# Editing an antibody Fv against a helix-turn-helix protein

The target is a helix-turn-helix protein from Alphaproteobacteria: MRNMPPERRARLDAMTDDEIERRALEDPDAQPMTDEELARAVAGRSVRLSRQRDGLSQPEFAARYALPLDTVVALEAGSLLPDPALEAYLGAIERDPQSVLRSLAESVR

The starting Fv, numbered sequentially along each chain, is: VH: QVQLVQSGAEVKKPGASVKVSCKASGYNILYYPMHWVRQAPGQGLEWMGYIWLKRDRIEYNQKFKDRVTMTRDTSTSTVYMELSSLRSEDTAVYYCAREALLDYTVAYWGQGTLVTVSS VL: DVVMTQSPLSLPVTLGQPASISCRSSQSLLDDDGDNWLHWFQQRPGQSPRRLIYKASNLDSGVPDRFSGSGSGTDFTLKISRVEAEDVGVYYCSQNLQLPYTFGGGTKVEIK

All structures and binding effects here come from computed models of the complex, not from measurements.

Variant 1. Heavy-chain Tyr32→Asp + Arg57→Tyr + Glu59→Arg is a far poorer predicted binder than the starting design, our first baseline. Originally, Tyr32 rests on target Leu38, Arg57 forms a salt bridge with target Glu94, and Glu59 grazes target Arg53. The variant cannot be placed reliably on the target, so its contacts are unknown. Charge repulsion between the new Arg59 and target Arg53 is plausible, but no single edit can be blamed.

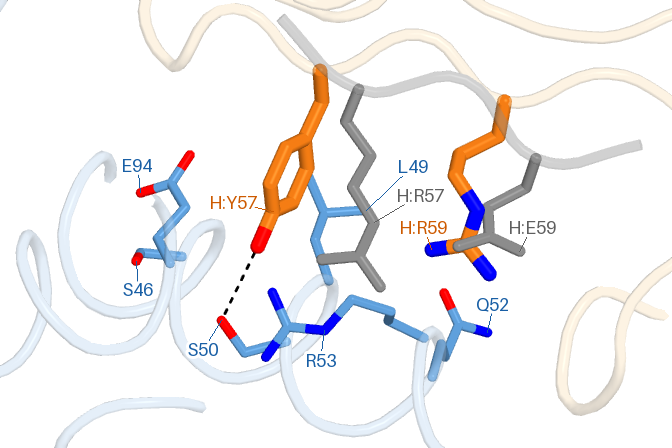
Heavy-chain Arg57→Tyr + Glu59→Arg near target Leu49, Arg53 and Glu94, with old side chains gray, new ones orange and target residues blue. Here and below, any dashes link polar atoms that lie close in one sampled model; a bond that most other predictions lack is treated as absent in the text.

Variant 2. Heavy-chain Arg55→Gly + Arg57→Gly is expected to reduce affinity. Arg55 hydrogen-bonds to target Ser46, Arg57 covers target Leu49, and both reach target Glu94. With glycines, these contacts all but vanish and the pose shifts. Although Arg57 sits awkwardly near the positive target Arg53, stripping both side chains probably sacrifices too much surface.

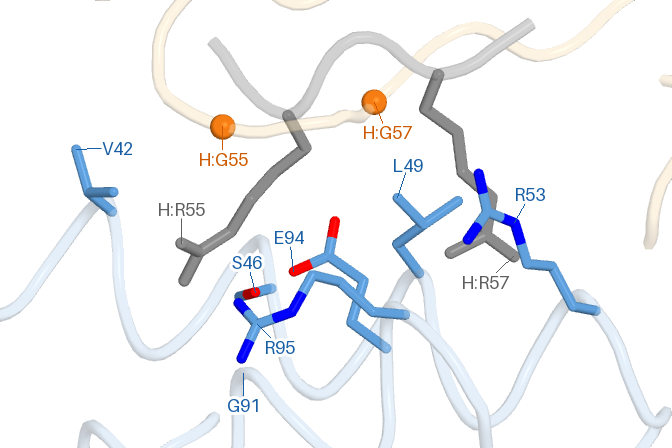
Heavy-chain Arg55→Gly + Arg57→Gly near target Ser46, Leu49, Arg53 and Glu94.

Variant 3. Light-chain Trp37→Tyr outperforms the baseline in silico. This framework tryptophan lies against target Arg48; tyrosine keeps that packing and adds a hydrogen bond. The pose shifts, and the backbone of heavy-chain Ala100 and Leu101 gains hydrogen bonds to target Arg45 and Asp29, respectively. A smaller ring with a hydroxyl seems to let the Fv seat better. This becomes the baseline.

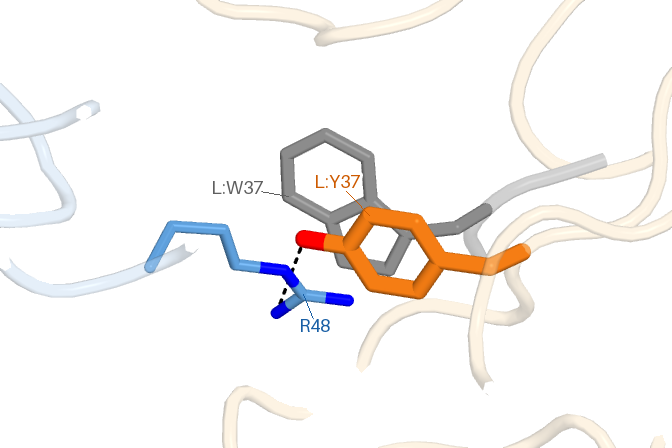
Light-chain Trp37→Tyr beside target Arg48.

Variant 4. Light-chain Asp31→Gln + Leu97→Tyr is predicted to boost binding. Asp31 forms salt bridges with target Arg48 and Arg51 but sits near the negative target Glu76. Glutamine, a neutral donor and acceptor, hydrogen-bonds to both Arg51 and Glu76, which may suit this patch of mixed charge. Tyr97 keeps leucine's backbone hydrogen bond to target Gln52. Elsewhere, heavy-chain Arg55 gives up target Ser46 and Glu87 for a salt bridge with Glu94. Both edits are carried forward, their separate contributions unknown.

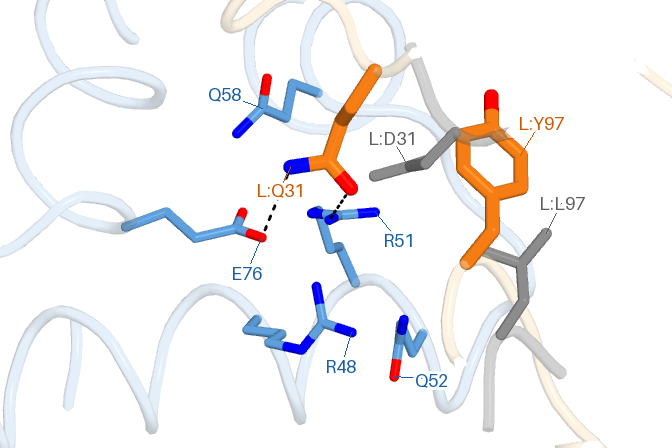
Light-chain Asp31→Gln + Leu97→Tyr with target Arg48, Arg51, Gln52 and Glu76.

Variant 5. Heavy-chain Ala100→Arg leaves predicted affinity about the same. Alanine's backbone hydrogen bond to target Arg45 gives way to a salt bridge with target Asp27 and packing on Asp29. Arginine complements this acidic loop, yet the new pairing may only repay the cost of ordering and desolvating a long side chain. The baseline stays.

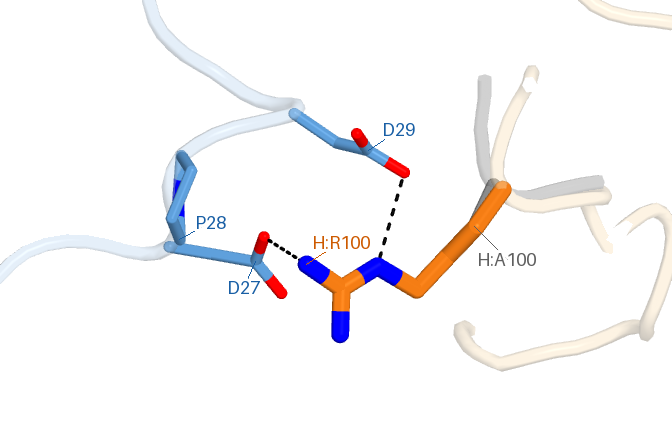
Heavy-chain Ala100→Arg near target Asp27, Pro28 and Asp29.

Variant 6. Heavy-chain Arg57→Met + Tyr104→Glu, with light-chain Gln31→Asp, is strongly disfavored by the calculation. Tyr104, in CDR-H3, packs against target Arg45, Arg48 and Glu76 and hydrogen-bonds to the target backbone. Glutamate substitutes salt bridges with those arginines, while Asp31 restores its old salt bridges and its unfavorable closeness to Glu76. Met57 keeps packing on target Leu49 and Glu94 but loses arginine's polar bonds, and the pose shifts. The edits are confounded, but extra salt bridges evidently guarantee nothing.

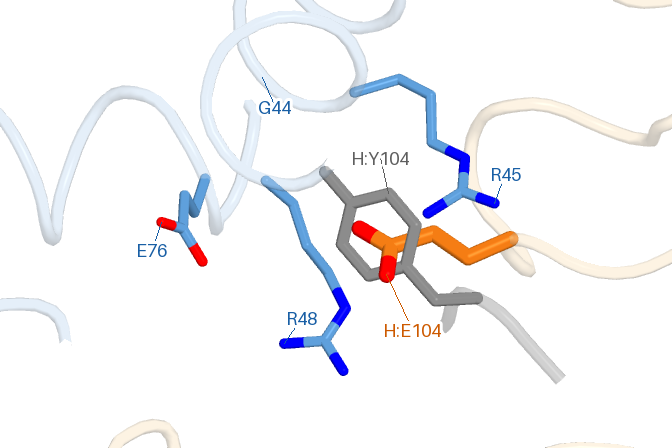
Heavy-chain Tyr104→Glu among target Gly44, Arg45, Arg48 and Glu76.

Variant 7. Heavy-chain Tyr31→Phe + Trp52→Phe underperforms in silico. Tyr31 touches target Leu38 and Val42, whereas Phe31 reaches only Val42. Trp52 spans target Val42, Arg45, Ser46 and Leu49, whereas Phe52 retains only Arg45 and Leu49. Both replacements are smaller, so reduced coverage of this helix is the likely cost.

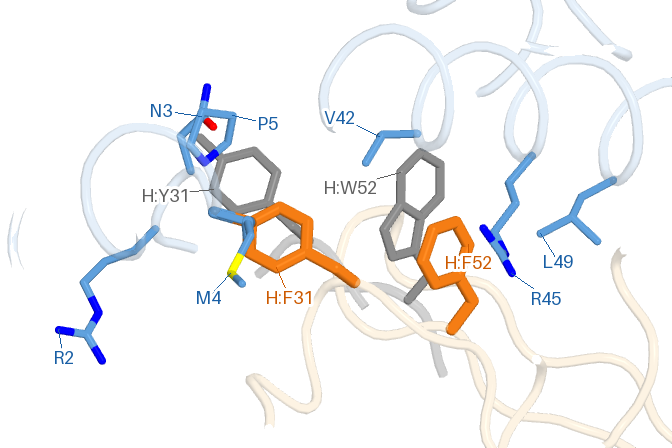
Heavy-chain Tyr31→Phe + Trp52→Phe near target Val42, Arg45 and Leu49.

Variant 8. Heavy-chain Tyr32→Lys + Ala100→Phe, with light-chain Leu99→Val, is predicted to diminish binding sharply. Lys32 hydrogen-bonds to the backbone of target Asp29, which tyrosine only brushed. Phe100 lies along target Asp27 to Asp29, without alanine's backbone bond to Arg45, and Val99 touches target Gln52 as leucine did. The pose shifts, breaking the links from heavy-chain Arg57 to target Glu94 and light-chain Gln31 to target Glu76. Crowding at the acidic loop may displace the Fv.

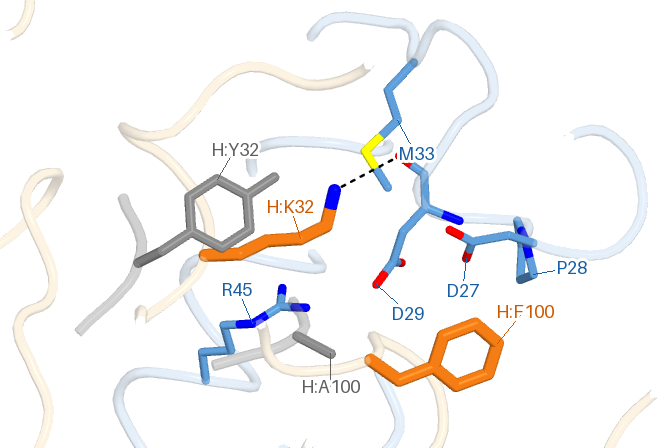
Heavy-chain Tyr32→Lys + Ala100→Phe near target Asp27, Pro28 and Asp29.

Variant 9. Heavy-chain Arg57→Met, with light-chain Asp32→Glu + Tyr54→Trp, is expected to enhance affinity. Met57 gives up the salt bridge to target Glu94 but still covers it and Leu49, without putting positive charge beside target Arg53. The longer Glu32 extends its packing from target Pro59 to Gln58 and Leu69. Trp54 just grazes target Leu25, where tyrosine had no lasting contact. Heavy-chain Glu59 now packs against target Arg53, and heavy-chain Tyr32 hydrogen-bonds to target Asp29. All three edits join the baseline. Since Met57 also appeared in variant 6, the accompanying edits clearly matter.

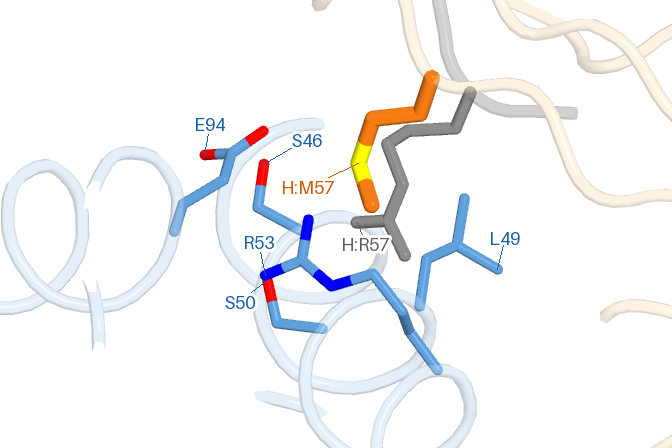
Heavy-chain Arg57→Met near target Leu49, Arg53 and Glu94.

Variant 10. Heavy-chain Ala100→Arg, tried on the new baseline, makes no appreciable difference in silico. This time it keeps the backbone bond to target Arg45, packs on Pro28 and forms a salt bridge with Asp29, while heavy-chain Tyr32 loses its hydrogen bond to that aspartate. Arginine again seems to exchange one interaction for another, and it is not kept.

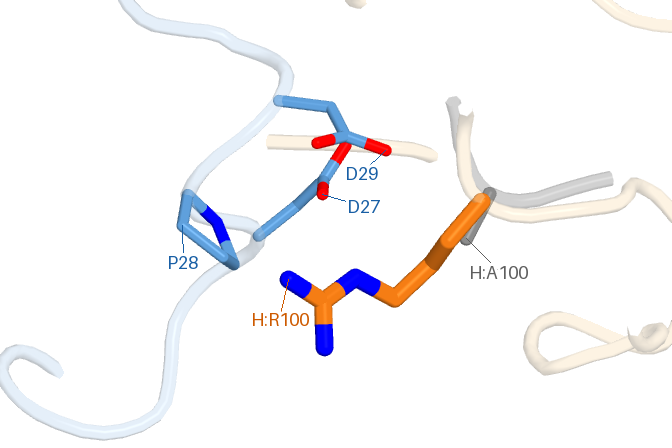
Heavy-chain Ala100→Arg beside target Asp27, Pro28 and Asp29.

Variant 11. Light-chain Asp33→Ile yields a poorer predicted binder. The backbone of Asp33 hydrogen-bonds to target Gln58; isoleucine instead packs on target Val73, and neighboring light-chain Glu32 loses target Pro59. A branched, hydrophobic residue may reposition CDR-L1 at a cost the new packing cannot cover.

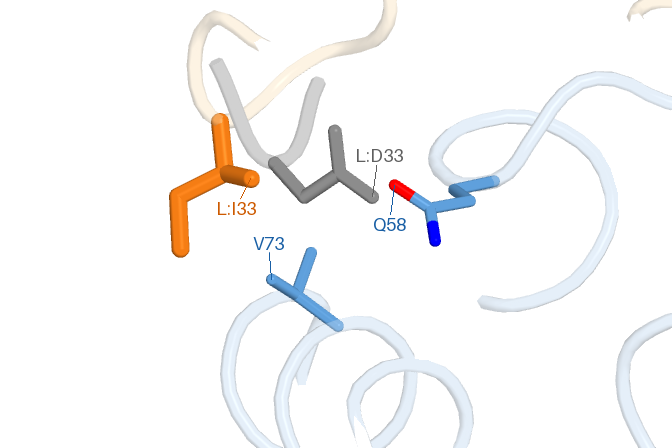
Light-chain Asp33→Ile with target Gln58 and Val73.

Variant 12. Light-chain Asp35→Thr is disfavored by the calculation. Neither residue contacts the target consistently, so direct contacts do not explain this. Heavy-chain Tyr32 and Arg98 lose their bonds to target Asp29, and heavy-chain Tyr104 no longer packs on target Glu76, suggesting an indirect effect on loop placement.

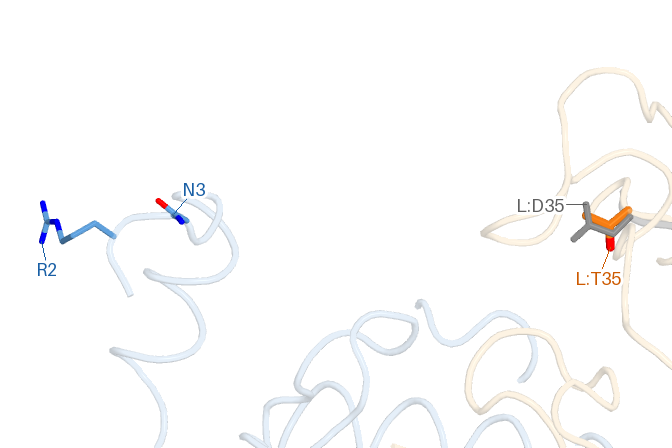
Light-chain Asp35→Thr with target Arg2 and Asn3.

Variant 13. Light-chain Asp33→Ile + Leu99→Phe is expected to reduce affinity. Ile33 again trades the bond to target Gln58 for packing on Val73. Phe99 reaches beyond leucine's contact with target Gln52 to Arg53, which heavy-chain Glu59 no longer packs against. Despite new polar contacts elsewhere, the larger ring does not rescue Ile33.

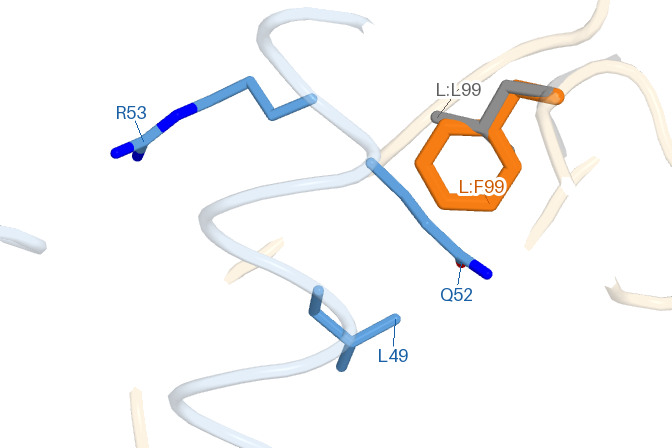
Light-chain Leu99→Phe near target Leu49, Gln52 and Arg53.

Variant 14. Heavy-chain Val106→Leu performs on a par with the baseline in silico. Neither side chain engages the target, and a conservative hydrophobic swap appears tolerated here, although heavy-chain Tyr104 loses contacts with target Gly44 and Glu76. The baseline is unchanged.

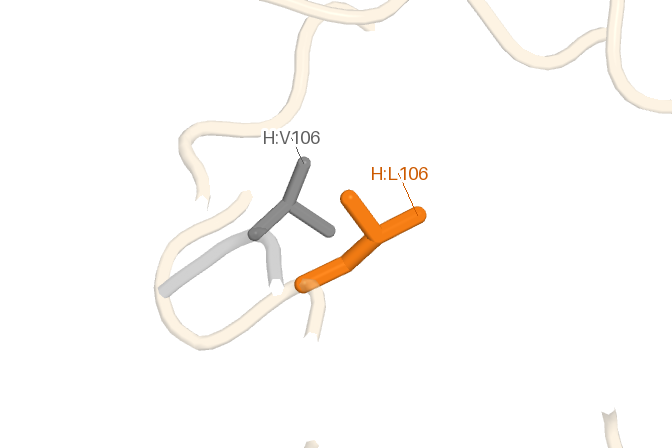
Heavy-chain Val106→Leu, with no target residue close enough to draw.

Variant 15. Light-chain Gly34→Ala + Asn96→Thr has little effect on predicted binding. Position 34 stays off the target, and Thr96 preserves asparagine's backbone hydrogen bonds to target Arg48 and Gln52. Bonds made through the backbone can survive a side-chain change, which probably explains the tolerance. Neither edit is kept.

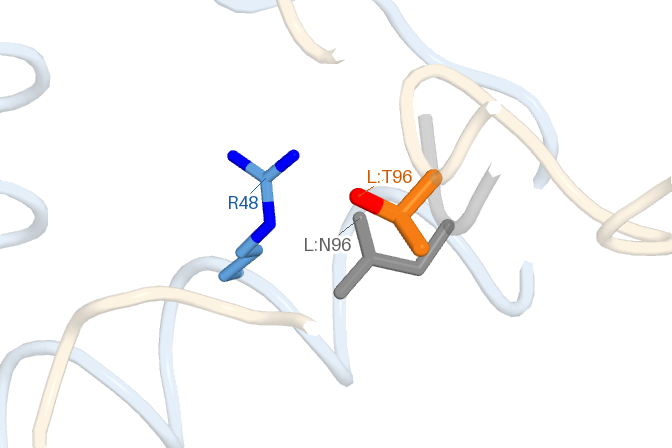
Light-chain Asn96→Thr beside target Arg48.

Variant 16. Light-chain Gln98→His is predicted to diminish binding. Glutamine only skims target Gln52, and histidine makes no persistent contact. Light-chain Asp33 loses its bond to target Gln58, but that also happened without penalty in variant 15, so the contacts leave this result unexplained.

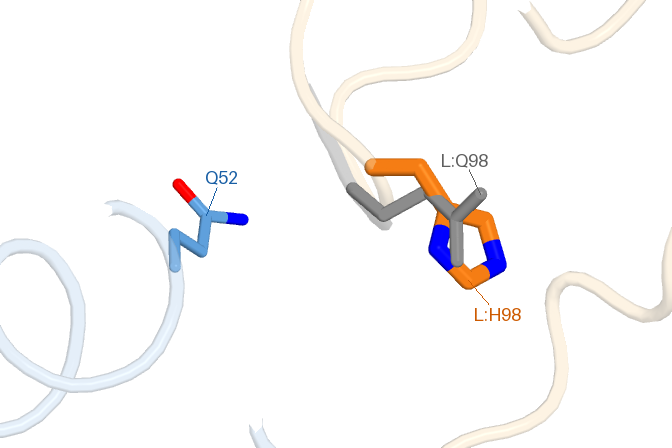
Light-chain Gln98→His near target Gln52.

Variant 17. Heavy-chain Met57→Leu + Ala100→Arg, with light-chain Leu99→Phe, underperforms in silico. Leu57 covers target Leu49 and Glu94 as methionine did. Arg100 pairs with target Asp27, while the backbone bonds from heavy-chain positions 100 and 101 to target Arg45 disappear. Phe99 again reaches target Arg53, and heavy-chain Glu59 again loses it. Arg100 alone was neutral, so suspicion falls on the other edits or their combination.

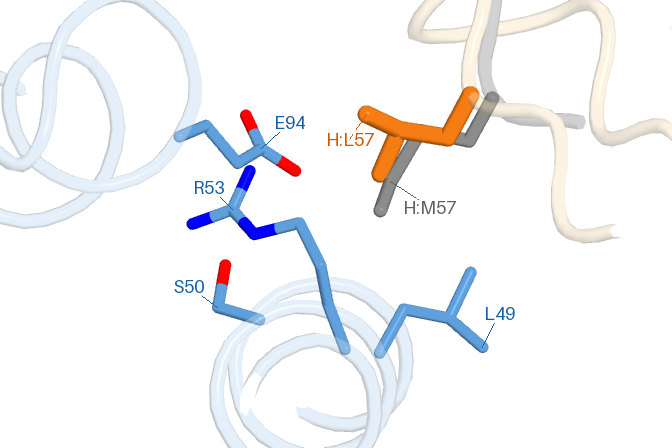
Heavy-chain Met57→Leu near target Leu49, Arg53 and Glu94.

The best design is variant 9, a far better predicted binder than the start, with a confidently modelled interface. It carries heavy-chain Arg57→Met and light-chain Asp31→Gln + Asp32→Glu + Trp37→Tyr + Tyr54→Trp + Leu97→Tyr.

Its sequence is: VH: QVQLVQSGAEVKKPGASVKVSCKASGYNILYYPMHWVRQAPGQGLEWMGYIWLKRDMIEYNQKFKDRVTMTRDTSTSTVYMELSSLRSEDTAVYYCAREALLDYTVAYWGQGTLVTVSS VL: DVVMTQSPLSLPVTLGQPASISCRSSQSLLQEDGDNYLHWFQQRPGQSPRRLIWKASNLDSGVPDRFSGSGSGTDFTLKISRVEAEDVGVYYCSQNYQLPYTFGGGTKVEIK

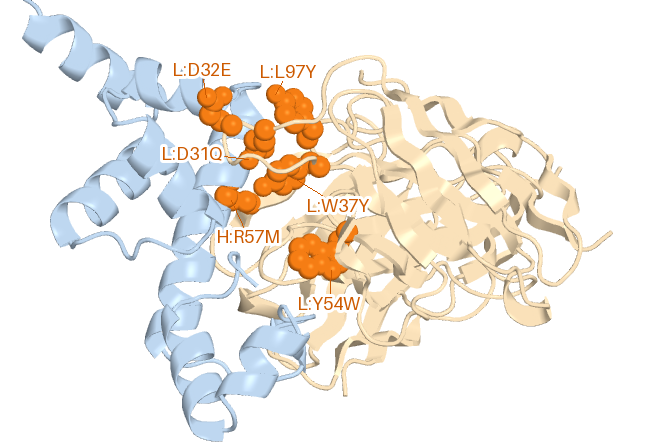
The final complex, with the target pale blue, the binder pale orange and side chains that differ from the start shown as orange spheres.

The predictions favor broad aromatic coverage of the target helix from Leu38 to Arg53. Heavy-chain Tyr31 and Trp52 cover its hydrophobic residues, heavy-chain Tyr104 lies against Arg45 and Arg48, and heavy-chain Glu99 pairs with Arg45. Tyrosine at light-chain 37, against target Arg48, is the only improvement isolated to one edit. The backbone of light-chain 96 and 97 holds target Gln52.

Where the target mixes charges, the favored combinations use neutral side chains: glutamine at light-chain 31 between target Arg51 and Glu76, and methionine at heavy-chain 57 over target Leu49. Charge remains in heavy-chain Arg55 at target Glu94, heavy-chain Arg98 at target Asp29, and light-chain Glu32, whose length reaches target Gln58 and Leu69.

The calculations argue for keeping light-chain Asp33, Asp35 and Gln98, even though the last two hardly meet the target. They discourage shrinking the heavy-chain aromatics, stripping the CDR-H2 side chains, and adding bulk at light-chain 99, though that evidence comes from combined edits. Extra salt bridges at heavy-chain 100 or 104 brought no predicted gain in any variant tried.